Antibody Fv design against a DUF1795 domain-containing protein

The target is a DUF1795 domain-containing protein from Verrucomicrobiaceae.

Target sequence: MRLKRITYRGGIAEFELPANWKEEYADEGGGTFYEDRPDSGTLRLNVLSFEGPETITAADMVRTVFRPEAGMQDEDFQDGLRLRTYIAPATEGGESLSIYRWHVAVPVAPRSLRVVIFAHTILSGQERDDSIAQELKIIDSSVRSGMYSREAGVSGPYQHAN

Starting Fv, with heavy (H:) and light (L:) chains each numbered sequentially: VH: EVQLLESGGGLVQPGGSLRLSCAASGFTFSSFYLAWVRQAPGKGLEWVSRINRDGSSTHYADSVKGRFTISRDNSKNTLYLQMNSLRAEDTAVYYCAGVDTSYTFILIDTGGFYLEHWGQGTLVTVSS VL: DIQMTQSPSSLSASVGDRVTITCRASQSVYDLVAWYQQKPGKAPKLLIYKADFLQTGVPSRFSGSGSGTEFSLTISGLQPDDFATYYCQQYVSAPQTFGQGTKVEIK

This is the structural model for those sequences.
């Protein structure tokens, strides 16, 4: 499978997706990625920026932004970042959905925190399809091998990069 | 102890103006993000406006945009709401509320904050 | 704008009951939902922030859950002090909209 590199907003997030996936970017921020076929899941990328408490260290910031919770997996990764993964149920238009989530917490000097949010939405039960299982595996690998800028700049999913 | 006390409510005719104040004590005022929330008689809560620490960022509900101005004076520990071109539908109890950002993560660009502390409210009645 | 749809609009319950109030957002609000309690003639009081963090001084019989678009507030073992109106609020973006409220009444 041939991969392409996605560079979101100047390197806030860099990751790889299959070369044949569509890319859609909203004026107000965020990205949507999917294979153009009837049964594909849909990956959405959003970024939230937070101002942290005045007295907190970067390590404490990334550790405390994700309150420990049953059903959620938290782990240190990439030397000072933190990753949360979980699956959330949802309902849209009467359909039962499963949303696979990756939240990457990134400290941004001086005392800001960026949370890069990947959400892959499928119909509940589709996880048994080989093509969907492969999508989830590719996304998980791509998030974990991604590059996440720690530099301050034009922030947040609600500001459009031109 | 955090204390927020609204004042300046009263009876005013449609088209009139009124300035609400919220006096703060018991905390470092400049550490707070602040908001105005209103509640019409017998109705639910309606978010009106918010302001960050130094007043450089403000946001308004569409129903009040262009007519209301939120501001703060950190040297006087006071939040303001200037209300112009008042209408009957602006009749409500107006609450001052906020969150201490010294120990809290705050969404910077497009978000807001939950309302940790509330004043007791001041009644504004817009009637002929 | 993000709409917050709260249900039920009212409920009757007895002391000791478990009650659950739900709130649905018109689009994802992540976990940035707060819950407030309001008694007649009083200001609202924060109960829960970030969907399930209990505010200091709030009894442990209150709990929150949810993420994305579906959220709930649960009161386990309802007490006389809990008869009030409850509101959810999203605080992702302005306008930081509230649900319409749920009145919890004594049966």

All structures and outcomes here are computed predictions, and none has been tested experimentally.

What H:Tyr103 to Phe produces is essentially unaltered predicted binding. The tyrosine, in CDR-H3, only grazes target Pro53, so its hydroxyl probably contributes little, although the variant's pose is too uncertain to tell. The starting design remains the template, the best design so far, on which each variant is built.

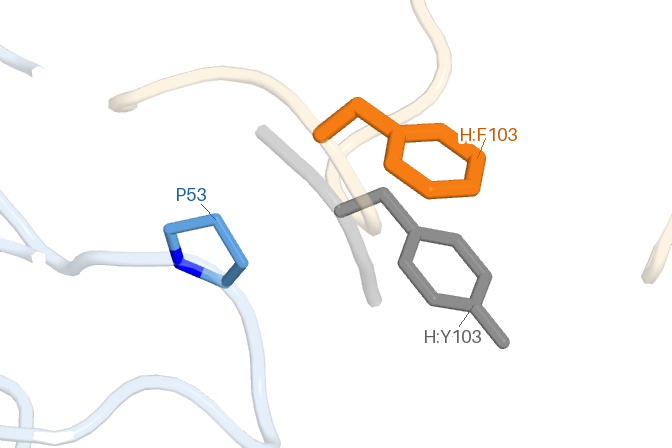
H:Tyr103 to Phe beside target Pro53, with the old side chain in gray, the new one in orange and target residues in blue. The close-ups each come from a single predicted structure, whose polar contacts are dashed; the text follows the consensus of the predictions, so the two can differ.

With H:Ile108 to Phe in place, predicted binding is weaker than for the template. This CDR-H3 isoleucine makes a backbone-to-backbone hydrogen bond with target Ser49 and lies against the strand from Ser49 to Glu51. The variant has no reliable pose, but a rigid ring may fit poorly so close to paired backbones. Isoleucine stays.

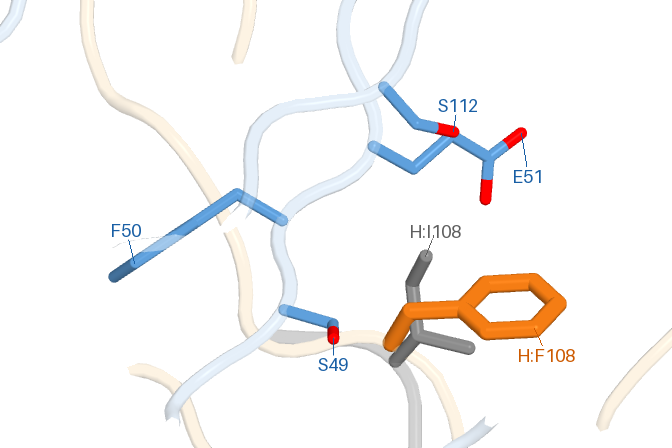
H:Ile108 to Phe with target Ser49, Phe50, Glu51 and Ser112.

The sequence containing H:Thr110 to Trp is predicted to bind more loosely. The threonine, also in CDR-H3, has no steady target contact, and the variant cannot be placed with confidence. The contacts do not explain the loss, and the mutation is dropped.

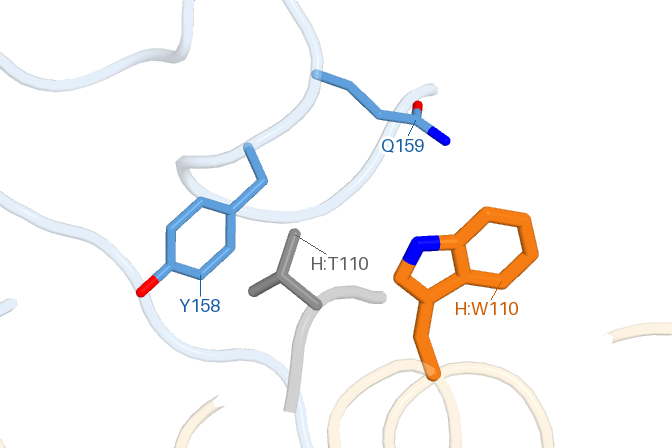
H:Thr110 to Trp, laid onto the template's pose, with target Tyr158 and Gln159.

According to the prediction, the H:Phe105 to Ser variant binds worse than the template. The CDR-H3 phenylalanine rests in a largely hydrophobic patch formed by target Phe50, Gly52, Pro53, Ile56, Met61, Val65 and Leu113. The variant's pose is uncertain, but a small polar serine would presumably leave that patch unfilled. It is not kept.

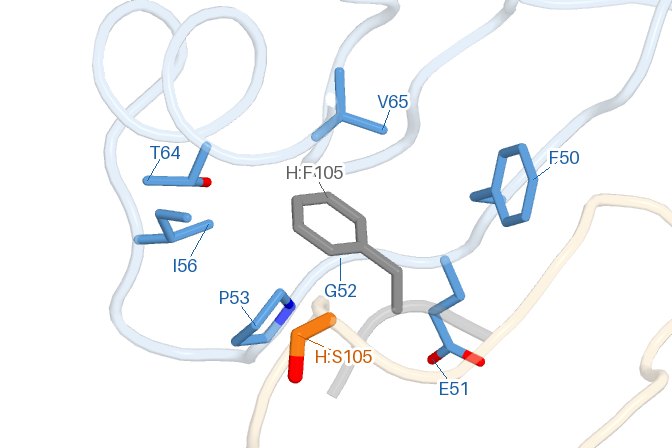
H:Phe105 to Ser, laid onto the template's pose, with target Phe50, Glu51, Gly52, Pro53, Ile56, Thr64 and Val65.

What L:Asp52 to Asn produces is much tighter predicted binding. In CDR-L2, the aspartate forms a salt bridge with target Arg67 but also sits near the like charge of Glu69. The neutral asparagine hydrogen bonds to Glu69, and its backbone to Arg67. Trading repulsion for a hydrogen bond probably outweighs the loss of this salt bridge and of another between H:Arg53 and target Glu51. This variant becomes the template.

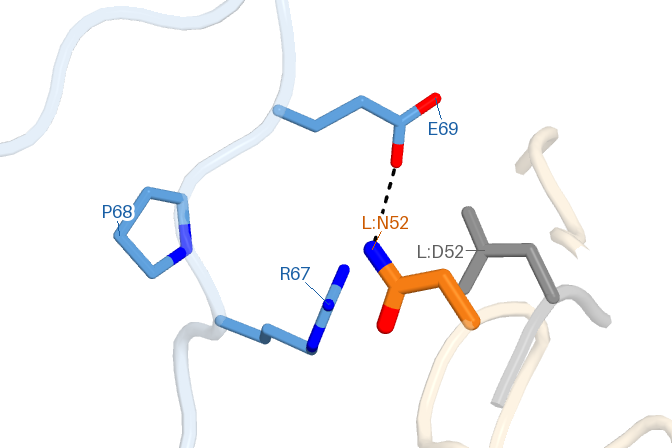
L:Asp52 to Asn with target Arg67, Pro68 and Glu69.

With H:Thr104 to Val in place, predicted binding is far weaker than for the template. The CDR-H3 threonine only brushes target Glu51, Gly52 and Pro53, and the variant has no dependable pose. Valine is similar in shape but lacks the hydroxyl, which may support the loop, though the contacts do not establish this. Threonine is retained.

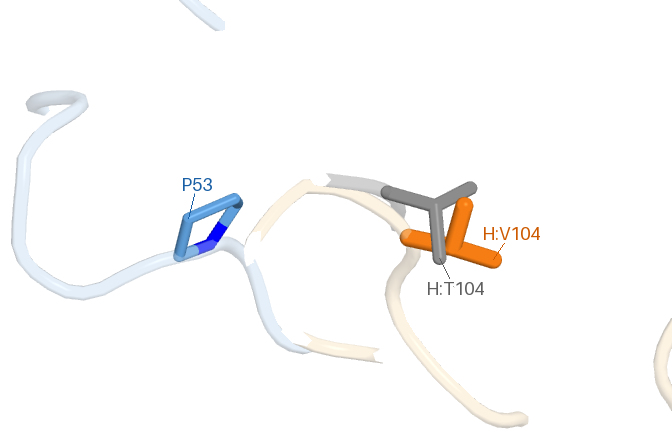
H:Thr104 to Val, laid onto the template's pose, with target Pro53.

The sequence containing L:Asn52 to Lys is expected to bind more loosely. Lysine forms a salt bridge with target Glu69 but gives up the asparagine's hydrogen bonds, including the one to Arg67. The pose shifts, bringing H:Tyr33 and H:Arg53 into contact with target Glu51, and H:Phe105 with Gly52. With both Asp and Lys behind Asn, a short neutral side chain seems best suited to a target loop carrying both charges. Asparagine stays.

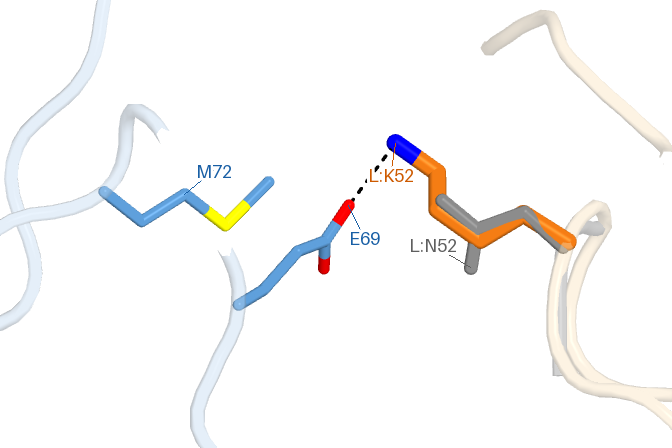
L:Asn52 to Lys, with the template laid onto the new pose, near target Glu69 and Met72.

According to the prediction, the L:Phe53 to Pro variant binds far worse than the template. The CDR-L2 phenylalanine lies against target Arg67, whereas proline barely reaches Glu69. The pose moves, with L:Tyr49 now against Arg67 and the H:Arg53 salt bridge restored. Proline probably costs a good aromatic partner for the arginine and may also distort the backbone beside L:Asn52. The template is unchanged.

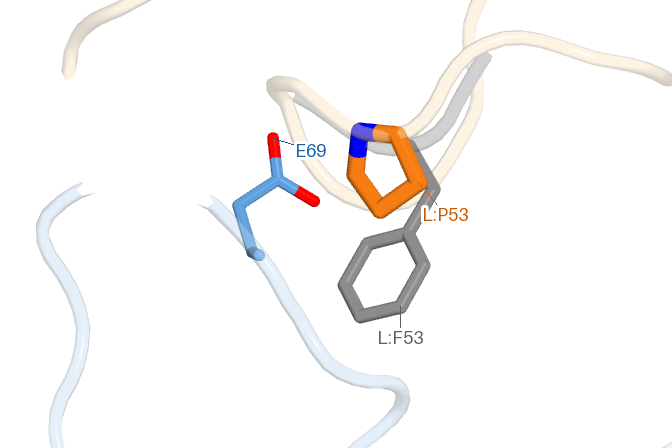
L:Phe53 to Pro, with the template laid onto the new pose, near target Glu69.

What H:Ser57 to Asn produces is weaker predicted binding. Neither side chain at this CDR-H2 position keeps steady contact with the target. Elsewhere, H:Arg53 regains its salt bridge and H:Phe105 touches target Ile56, neither of which accounts for a loss. Serine is kept.

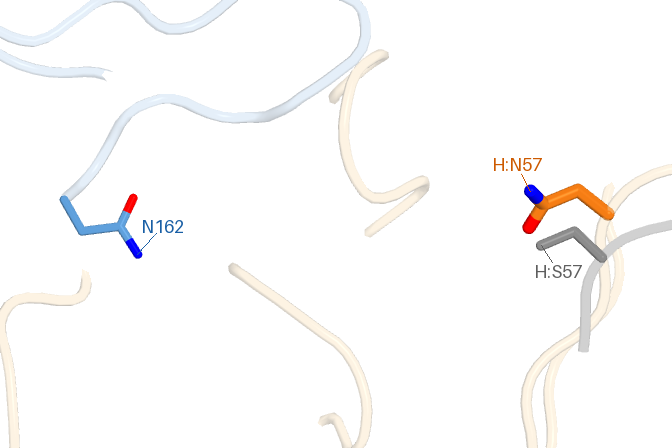
H:Ser57 to Asn with target Asn162.

With H:Asp109 to Glu in place, modelled binding is weaker than for the template. The CDR-H3 aspartate sits against target Ser49 and hydrogen bonds to its backbone. Glutamate keeps these contacts, adds another hydrogen bond to Ser49 and reaches Leu48, while the H:Arg53 salt bridge returns. The contacts alone would suggest a gain, so the longer, more flexible side chain may cost more to hold in place than it earns. Aspartate remains.

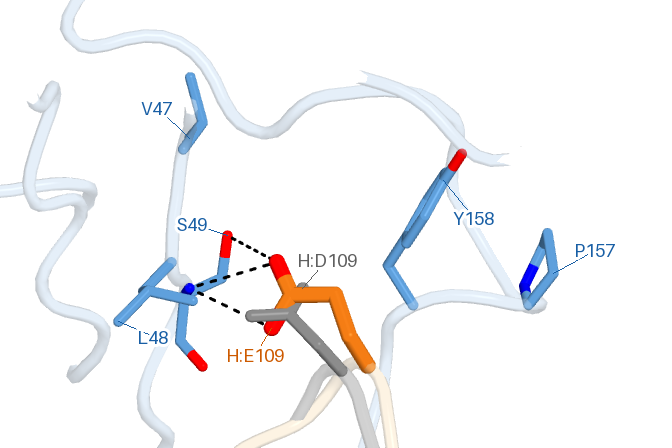
H:Asp109 to Glu with target Val47, Leu48, Ser49, Pro157 and Tyr158.

The sequence containing H:Thr110 to Ser is predicted to bind less tightly. Neither residue holds a steady target contact, yet the pose shifts. H:Phe105 meets target Gly52, and H:Arg53 pairs with Glu51 while approaching the like charge of Arg111. Since Trp also fares worse here, threonine's particular shape may help set the loop's conformation. Serine is not carried forward.

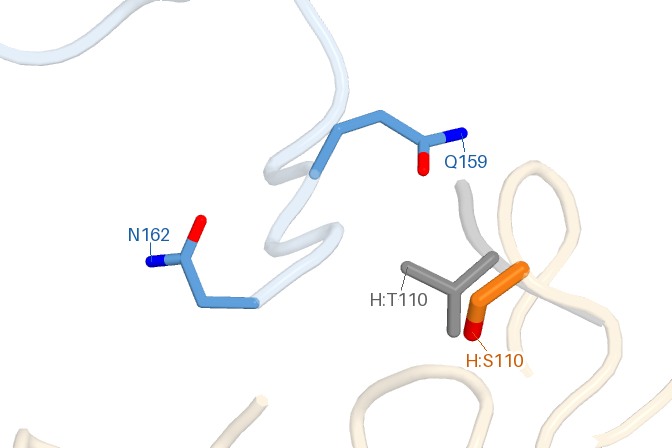
H:Thr110 to Ser with target Gln159 and Asn162.

According to the prediction, the H:Tyr103 to Arg variant binds better than the template. Arginine, like tyrosine, only grazes target Pro53, and the H:Arg53 salt bridge with Glu51 reappears. That bridge also appears in several weaker variants, so the contacts leave the gain unexplained. Together with the earlier Phe result, this suggests that the position has no need of tyrosine. This variant becomes the template.

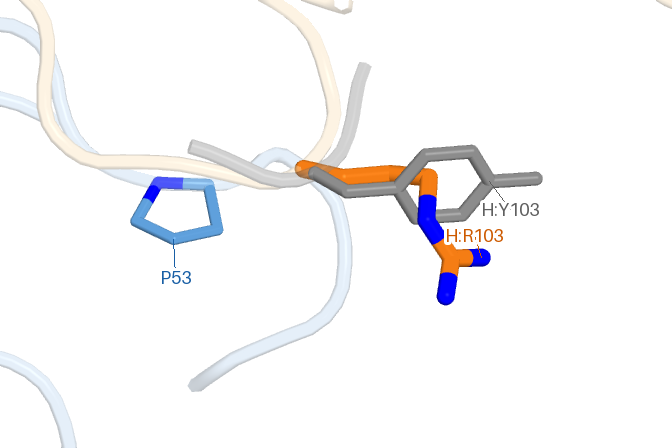
H:Tyr103 to Arg with target Pro53.

What H:Thr110 to Ala produces is much weaker predicted binding. In this template the threonine lightly touches target Gln159, while alanine makes no steady contact. The neighboring H:Asp109 also loses its packing against Leu48 and Ser49 and its hydrogen bond to the Ser49 backbone. All the replacements tried fit the idea that threonine helps position this stretch of CDR-H3, and it stays.

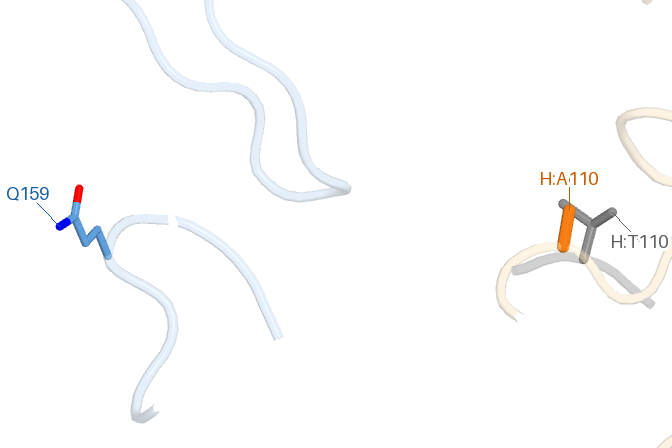
H:Thr110 to Ala with target Gln159.

With H:Ile108 to Ala in place, predicted binding is far weaker than for the template. Alanine keeps the backbone hydrogen bond to target Ser49 and still touches Ser49, Phe50 and Glu51, but H:Asp109 loses Leu48. A methyl group covers much less surface than isoleucine and favors strand geometry less. With Phe also worse, the site appears to want a medium-sized, branched side chain. Isoleucine is retained.

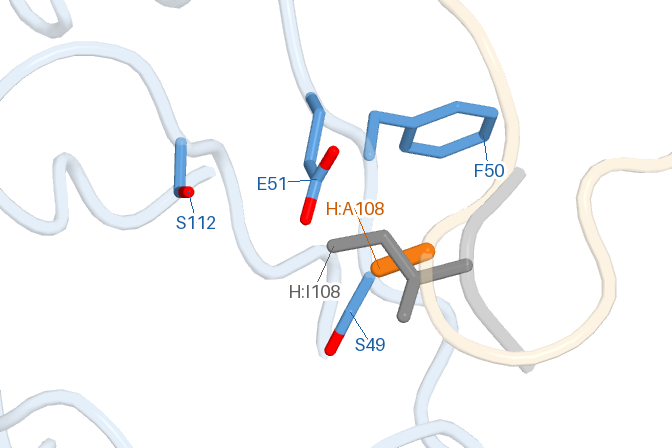
H:Ile108 to Ala with target Ser49, Phe50, Glu51 and Ser112.

The sequence containing H:Phe105 to Trp is predicted to bind much more tightly. Tryptophan keeps the template's contacts with target Phe50, Ile56, Met61 and Val65, and exchanges Pro53 for Leu113. The larger ring probably fills the hydrophobic patch more fully, consistent with the loss seen for Ser. Elsewhere, L:Leu32 meets target Leu48, the L:Gly66 backbone hydrogen bonds to Glu69, and the H:Arg53 salt bridge disappears. This variant becomes the template.

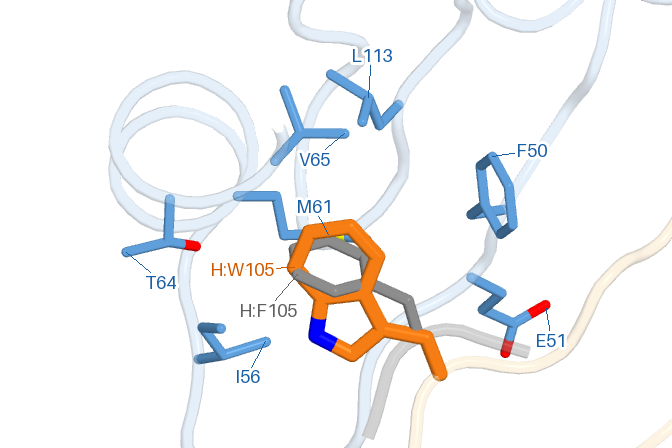
H:Phe105 to Trp with target Phe50, Glu51, Ile56, Met61, Thr64, Val65 and Leu113.

According to the prediction, the L:Tyr30 to Ala variant binds worse than the template. The CDR-L1 tyrosine covers target Asn46, Leu48 and Ile117, while alanine scarcely reaches Leu48. The L:Ser67 backbone also loses a hydrogen bond to target Arg101. The ring likely buries this partly hydrophobic strand surface and steadies the light chain, and it is kept.

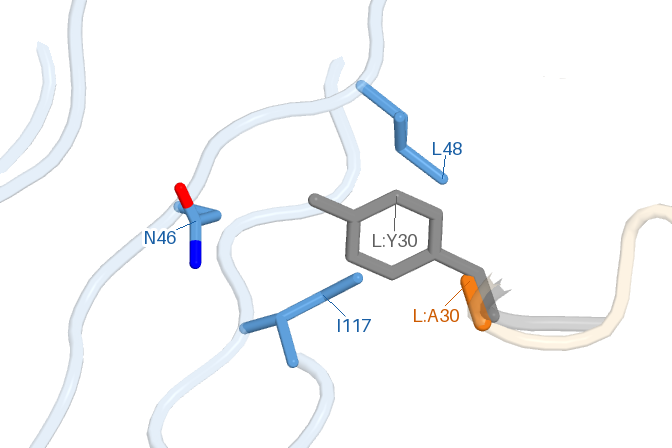
L:Tyr30 to Ala with target Asn46, Leu48 and Ile117.

The best design overall carries L:Asp52 to Asn, H:Tyr103 to Arg and H:Phe105 to Trp. It is predicted to bind far better than the starting Fv, and its interface is modelled with confidence.

Final sequence: VH: EVQLLESGGGLVQPGGSLRLSCAASGFTFSSFYLAWVRQAPGKGLEWVSRINRDGSSTHYADSVKGRFTISRDNSKNTLYLQMNSLRAEDTAVYYCAGVDTSRTWILIDTGGFYLEHWGQGTLVTVSS VL: DIQMTQSPSSLSASVGDRVTITCRASQSVYDLVAWYQQKPGKAPKLLIYKANFLQTGVPSRFSGSGSGTEFSLTISGLQPDDFATYYCQQYVSAPQTFGQGTKVEIK

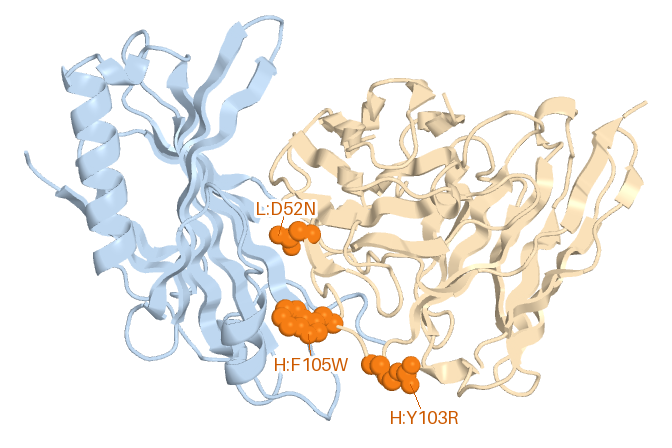
The final complex, with the target in pale blue, the binder in pale orange and the side chains that differ from the start as orange spheres.

The predictions favor a CDR-H3 that pairs with the target strand from Leu48 to Glu51, through the backbones of H:Ile106 and H:Ile108 and the packing of H:Leu107. They favor a large aromatic at H:105, with Trp the best tried, for the patch around target Phe50, Ile56, Met61, Val65 and Leu113. Isoleucine is preferred at H:108 and the short aspartate at H:109. The threonines at H:104 and H:110 appear to matter despite little direct contact, and Arg is favored at H:103 for reasons that remain unclear.

On the light chain, the predictions favor an aromatic at L:30 over target Leu48 and Ile117, another at L:53 against Arg67, and a neutral hydrogen-bonding residue at L:52 beside Arg67 and Glu69. They disfavor shrinking the hydrophobic anchors, enlarging H:108 or H:109, replacing either threonine, and placing a charge at L:52 or proline at L:53. An added salt bridge is a poor guide by itself, since the one from H:Arg53 to target Glu51 comes and goes without tracking predicted binding.